# Reshaping a minibinder against an alpha/beta fold hydrolase

Our target was an alpha/beta fold hydrolase from an Anaerolineae bacterium: MTEQDKEVDTNPPREYHGRMEDNHSQFDTIDLAYAEAGAGEPLVFIHGLGGSRADWELQVPSLAPPYRVITPDLRGHGLSPKPAGPYRIELFAADVAMLLRRIVARPAHVVGLSLGGAVAQQLALDAPDLVRSLVLVNTAARFMSAGWRKRLMGVRRFAATYLGGMQAVAEDVAQQLFPRLEQAALRSEAVQRLTANDPRTYRDSLMAVARFDSTDRLSSIACPTLVISGDQDYAVPMAAKRHLAEQIPNSKLVVIPHSGHATPADQPEAFNEALLTFLREAS

We began with this 63-residue minibinder: NEHFEKLKPYLSDDNLEYFSEAYDEHEDDPDGEDELKKFERTLDFLIDVFEKRAESGDDDDDD

Predicted starting complex, target first:
């Protein structure tokens, strides 16, 4: 048993390093780095492209307690291993499933933002026994696989990581996430965090989300589901979030006013309240 | 297409498929020719980057 198997810890977040593991599954899964805080029902937050567990810093104090909050770094991100690609959403989901089977004794509430929302959907499809409820934040069943113009967008984003490196990508993405003057501190921090990404694994992760398509499988997600949309999220259109809520049988949509793509950071109080309300109902 | 033959040594099979499908599907759009030219310039840029890295030994596959 490792430190990662402890389930009761009300102290400040504990951090665990990721490592490459031998496995005999269909996937070459890895042991993800993660932090945890609090006690009670497990609650997992899955970050977006270019993010890390740090992206949930405004959620952890409000959610732990009353939950055991678990915040992994996905493959290729943060302190987790960065193995060679190609990456797929199924592979990210298998990594998270392996973590949960090792460290939790009961199904978890799973929150995913953007890329993490695709991972959360795939987890609910592949391992429904691990998922008590699902929260899909500014995400979609399909991003850049819907026609040739969307595929071209994916190719151009891939190429951009070579043109100006991660600094140029980070500046562009941070401006899109936090465009307003009063958001300058959030934007500056996003640039620093995004710039720290390995360009290869960022590209591998981008292409995983670019190919993801769960549109024909949404009706198989049986757990209670909350879809959260920022009303100013231009990265994932409102129609895509409505589609999730229309196709997932036991679901509802909540729209957060004055919020872009990074809703947990730009409207943390409204986000945390919507999340807590749903989790109390799903518990 | 000559671009994809040049890219083949540098891209995974999945990425090559994604890139080629974007190229093949453009014919259904009446404005597609201008976007095709932009796409081909993007492919030319990537070919140049990959070939220069291979010549200098800065290949991402050096694991």

The site was mostly helical. Target residues W148, L152, V155, F158, Y162 and M207 offered a hydrophobic surface, bordered by the arginines R88, R151, R156, R203 and R211. The binder faced it with its second and third helices.

All the structures and outcomes here were computed from models of the interface, and none was measured. Each variant was built on the best design so far, which we will call the baseline, and compared with it.

## N to D at position 15, F to L at position 19

These changes in helix 2 were predicted to diminish binding greatly. In the baseline, binder N15 touched target M207 and hydrogen-bonded to R211, while binder F19 lay against target V155 and F158. The variant could not be placed reliably, so lost aromatic coverage was only a possible explanation. We stayed with the starting design.

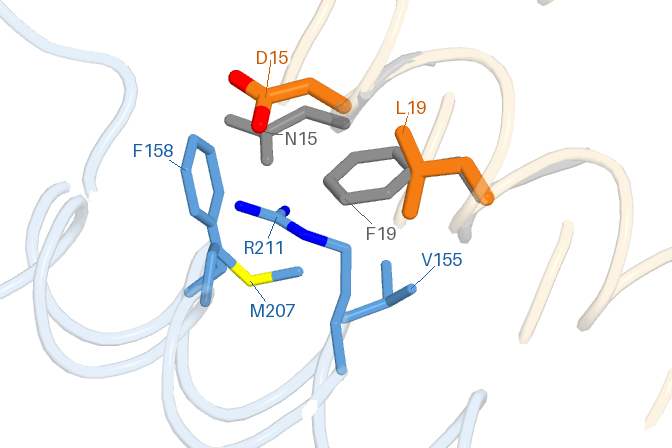
N to D at position 15 and F to L at position 19, overlaid on the baseline pose, with old side chains gray, new ones orange and target V155, F158, M207 and R211 blue. The close-ups each come from a single predicted structure, whose polar contacts are dashed; some don't hold up in repeat predictions, and the text doesn't count them.

## D to G at position 14, E to R at position 21

Predicted affinity decreased when these two acids were replaced. Binder D14 had formed a salt bridge with target R88, and binder E21 another with target R151. Glycine left only a glancing touch on target R211, and the new arginine put positive charge beside target R151. Either lost bridge could have mattered, as could glycine's tendency to loosen a helix.

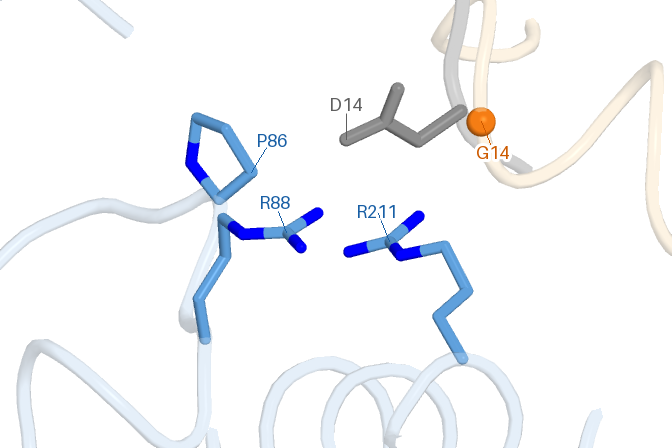
D to G at position 14, with target P86, R88 and R211.

## Y to F at position 18, H to I at position 26

This variant was predicted to bind better. Binder F18 gave up the tyrosine's hydrogen bonds to the target backbone but kept its ring among target R151, V155, M207 and A210, and also rested against M144. Binder I26 retained histidine's contact with target W148 and reached L152 too. More hydrophobic side chains plausibly suited both patches, although we could not divide the credit. Both changes entered the baseline.

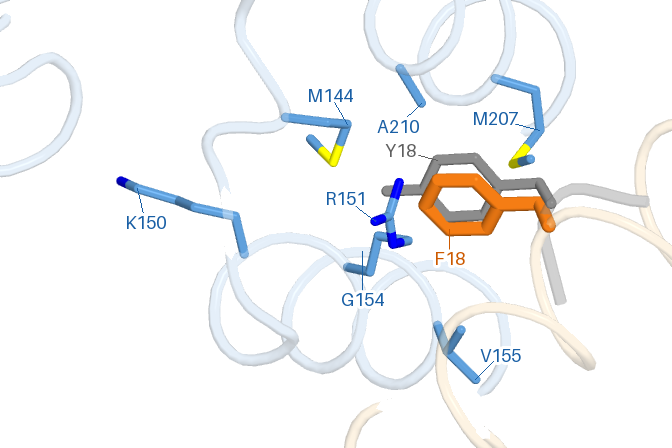
Y to F at position 18, among target M144, R151, V155, M207 and A210.

## N to D at position 15, R to M at position 53

Together, these changes were predicted to be harmful. Binder D15 stayed against target M207 and turned a hydrogen bond with R211 into a salt bridge. On helix 3, binder M53 only grazed target Y162, where the arginine had lain against it. That loss may have outweighed the new bridge, or aspartate may have been costly beside a hydrophobic patch.

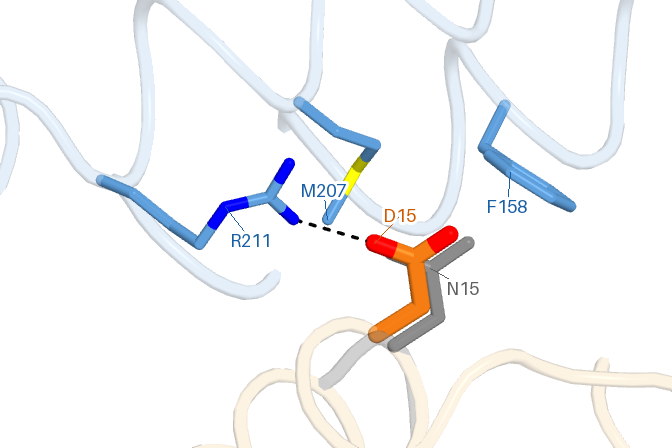
N to D at position 15, with target F158, M207 and R211.

## F to Y at position 50, D to T at position 60

Predicted affinity hardly moved with this pair. Binder Y50 kept the ring contact with target Y162 and added a hydrogen bond to it. Position 60, in the binder's acidic tail, had no lasting contact before or after. An extra hydrogen bond thus brought no clear benefit here, and the baseline stood.

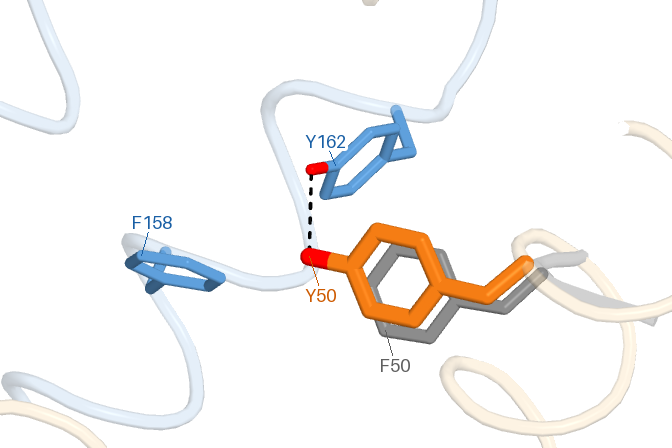
F to Y at position 50, beside target F158 and Y162.

## E to D at position 35, F to H at position 39

With these changes in helix 3, the design was predicted to bind worse. The shorter binder D35 still touched target W148 and L152 but lost the salt bridge to R156. Binder H39 met target L152 and V155 just as phenylalanine had, though a polar ring probably suited those aliphatic side chains less well.

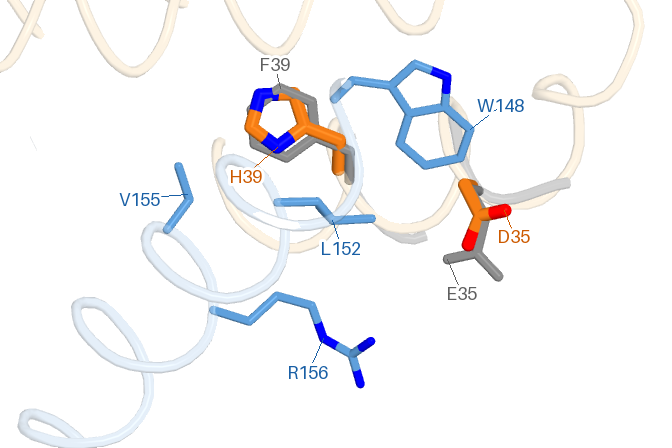
E to D at position 35 and F to H at position 39, with target W148, L152, V155 and R156.

## F to D at position 18, E to V at position 35

Here predicted affinity decreased sharply, and the models gave no dependable arrangement of the complex. From the baseline, we can infer that aspartate put a charge where binder F18 had filled a largely hydrophobic pocket. Valine also could not reproduce the salt bridge from binder E35 to target R156.

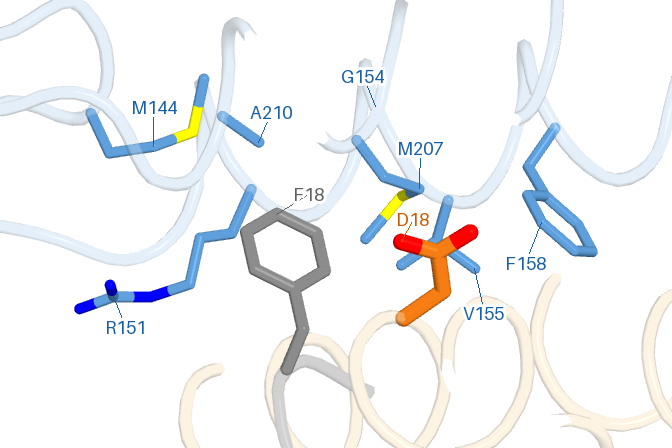
F to D at position 18, overlaid on the baseline pose, with target M144, R151, V155, M207 and A210.

## E to D at position 25, D to T at position 60

These changes were predicted to be harmless, though they offered no gain and were not kept. Like the glutamate before it, binder D25 leaned on target W148 and formed a salt bridge with R151, so a shorter acid apparently sufficed. Binder position 60 again found no steady partner.

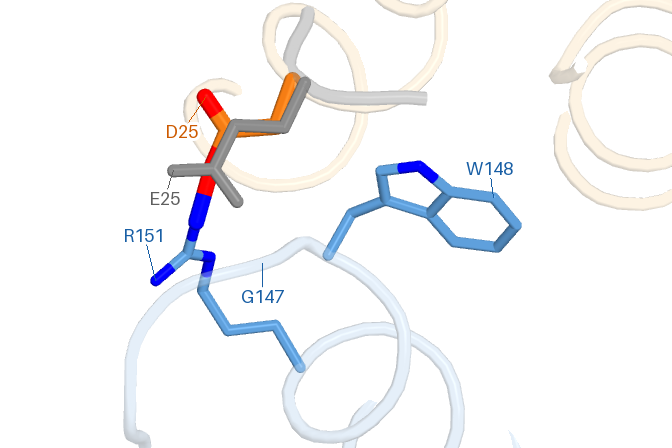
E to D at position 25, with target G147, W148 and R151.

## A to W at position 22, D to Y at position 63

Adding these aromatics was predicted to diminish binding. Binder A22 had touched only target R151, whereas tryptophan also spread over M144, V155 and A210. Meanwhile binder F18 lost target M144, R151 and V155, suggesting that the larger ring crowded it out. At the tail, binder Y63 gained contact with target Y162, but the new contacts did not add up to an improvement.

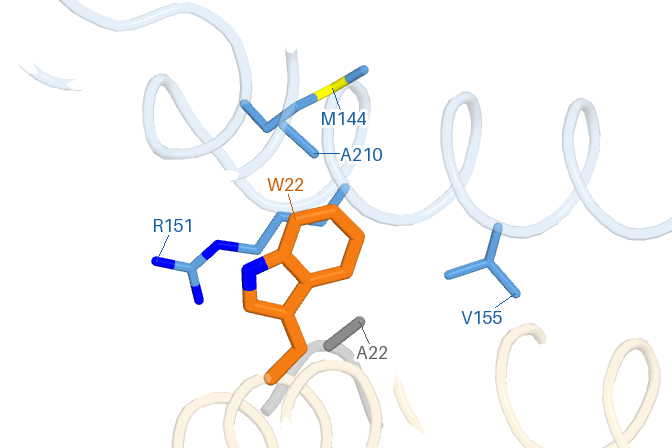
A to W at position 22, with target M144, R151, V155 and A210.

## F to H at position 19, E to L at position 25

This variant was predicted to bind far worse. Binder H19 remained against target V155 and F158, bringing polarity to a hydrophobic patch. Binder L25 touched target W148 and R151 but could not keep the salt bridge. Farther away, binder F45 lost target A159 and Y162, so the pair may have shifted the binder's seating.

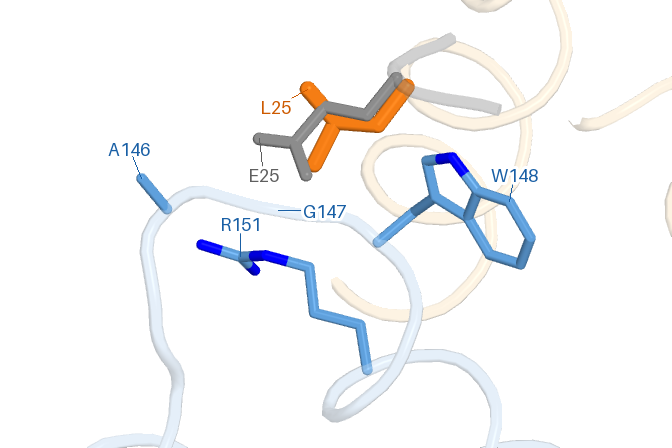
E to L at position 25, near target W148 and R151.

## I to V at position 26, E to Y at position 35

The two changes left predicted affinity about level. Binder V26 kept target W148 but no longer reached L152. Binder Y35 still met both, while giving up the salt bridge to target R156. Binder T42 gained a hydrogen bond to that arginine, which may have compensated. Neither change was carried forward.

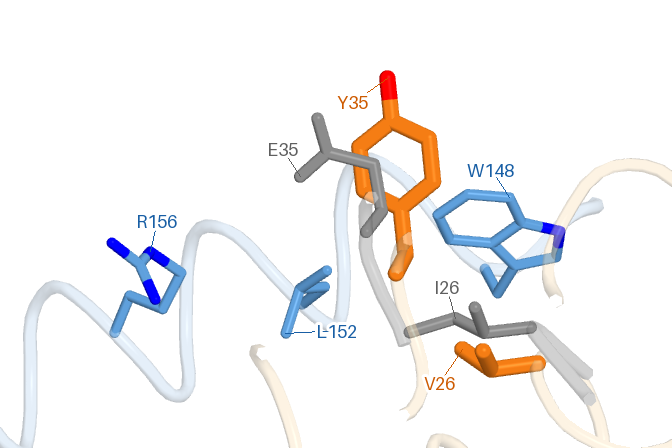
I to V at position 26 and E to Y at position 35, with target W148, L152 and R156.

## F to I at position 18, D to L at position 63

This combination was predicted to be very harmful. Binder I18 touched target M207 and R211, losing the ring's contacts with M144, R151, V155 and A210. In the tail, binder L63 reached target F158 and binder D61 paired with target R203, without rescuing the variant. Hydrophobicity alone seemed insufficient at position 18.

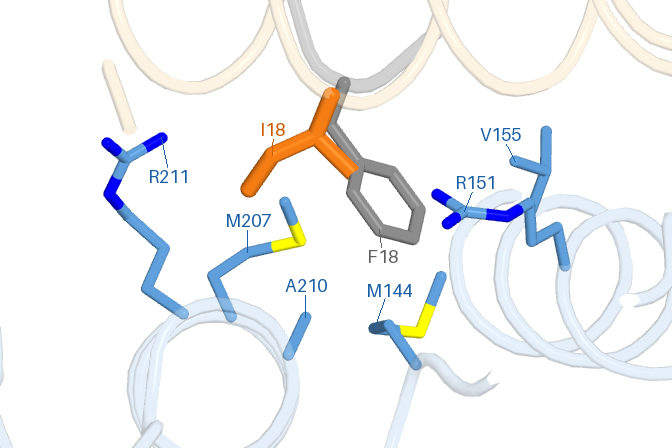
F to I at position 18, among target M144, R151, V155, M207, A210 and R211.

## A to V at position 22, F to Y at position 50

These changes were predicted to boost binding. Binder V22 kept target R151 and added L152, while binder F18 lost target M144 but held the rest of its pocket. Binder Y50 again hydrogen-bonded to target Y162. Because that tyrosine had appeared earlier in a neutral pair, valine was the likelier contributor, though it was never tested alone. It seemed to fill space without tryptophan's crowding. Both changes joined the baseline.

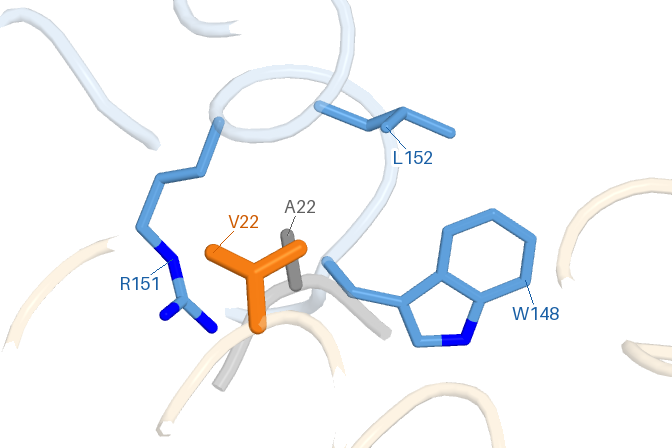
A to V at position 22, with target W148, R151 and L152.

## F to V at position 18, E to H at position 35

A large decrease in predicted affinity followed these changes. Binder V18 touched only target M207 and R211, losing R151, V155 and A210 much as isoleucine had. Binder H35 traded the salt bridge with target R156 for a hydrogen bond to R149. Since an earlier variant had tolerated losing that bridge, the missing ring was the stronger suspect.

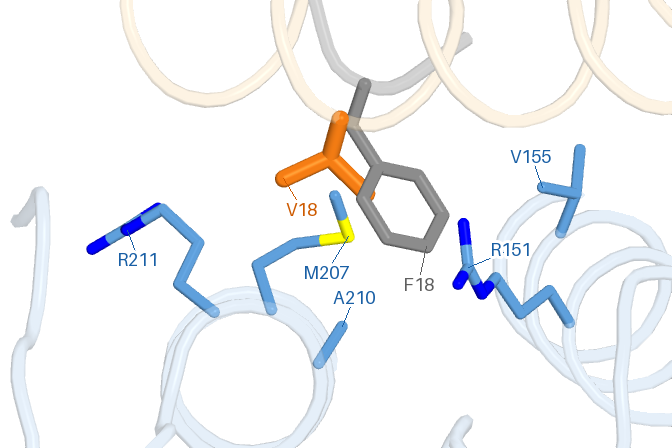
F to V at position 18, with target R151, V155, M207, A210 and R211.

## D to F at position 29, R to I at position 53

Replacing these charged residues was predicted to be harmful. In a binder loop, F29 still touched target W148 but lacked aspartate's hydrogen bond to it. Binder I53 escaped the like charge of target R203, yet scarcely reached Y162. As with methionine, losing arginine's contact may have cost more than relieving the repulsion returned.

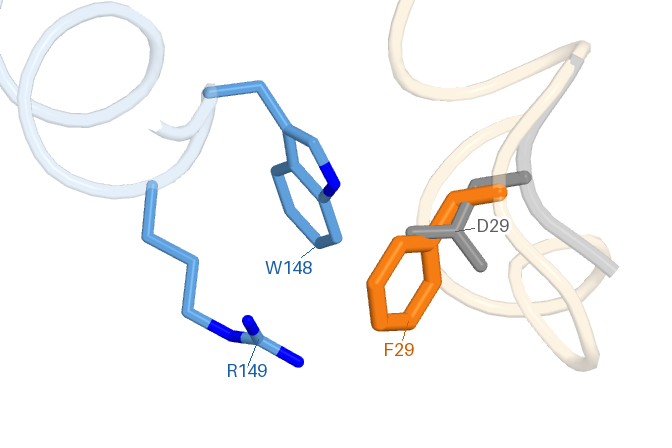
D to F at position 29, beside target W148 and R149.

## E to D at position 25, K to E at position 38

This variant was predicted to bind about as well as the baseline and was set aside. Binder D25 again preserved the contacts with target W148 and R151. Binder E38 formed a salt bridge with target R156, which lysine had merely brushed, but binder E35 lost its own bridge to that arginine. One acid appeared simply to replace the other.

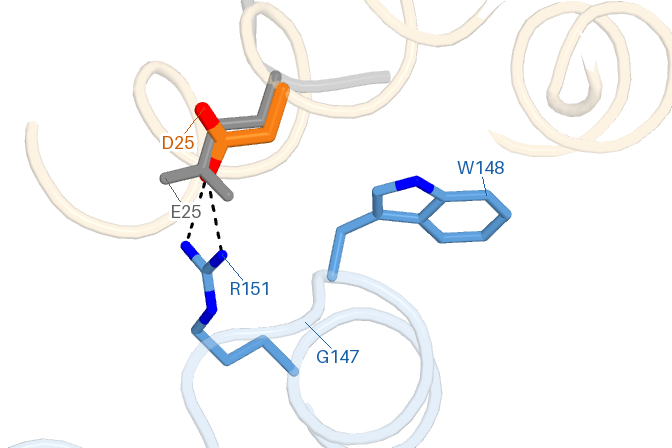
E to D at position 25, alongside target G147, W148 and R151.

## The resulting design

The best design carried Y to F at position 18, A to V at position 22, H to I at position 26 and F to Y at position 50. It was predicted to bind far better than the start, with a confidently modelled interface.

Its sequence was: NEHFEKLKPYLSDDNLEFFSEVYDEIEDDPDGEDELKKFERTLDFLIDVYEKRAESGDDDDDD

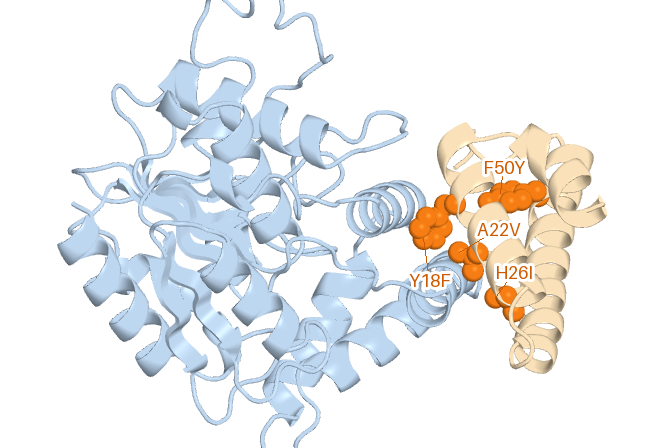
The whole final complex, with the target pale blue, the binder pale orange and side chains that differ from the start as orange spheres.

## What this target wants from a binder

The predictions favored a hydrophobic center on helix 2. Phenylalanine at position 18 fitted among target R151, V155, M207 and A210, and another at 19 covered target V155 and F158. Beside them, valine at 22 and isoleucine at 26 reached target L152. On helix 3, the favored design set F39 against target L152 and V155, and gathered binder F45, L46, V49, Y50 and R53 around target Y162.

At the rim, the predictions favored acids facing arginines: binder D14 with target R88, either acid at position 25 with target R151, and binder E35 with target R156, although other partners could apparently serve there.

They argued against aliphatic or charged residues at 18, tryptophan at 22, histidine at 19 or 39, and replacing arginine at 53, with the caution that each lesson came from paired changes. Added tail contacts never rescued a variant in which the center had been disturbed.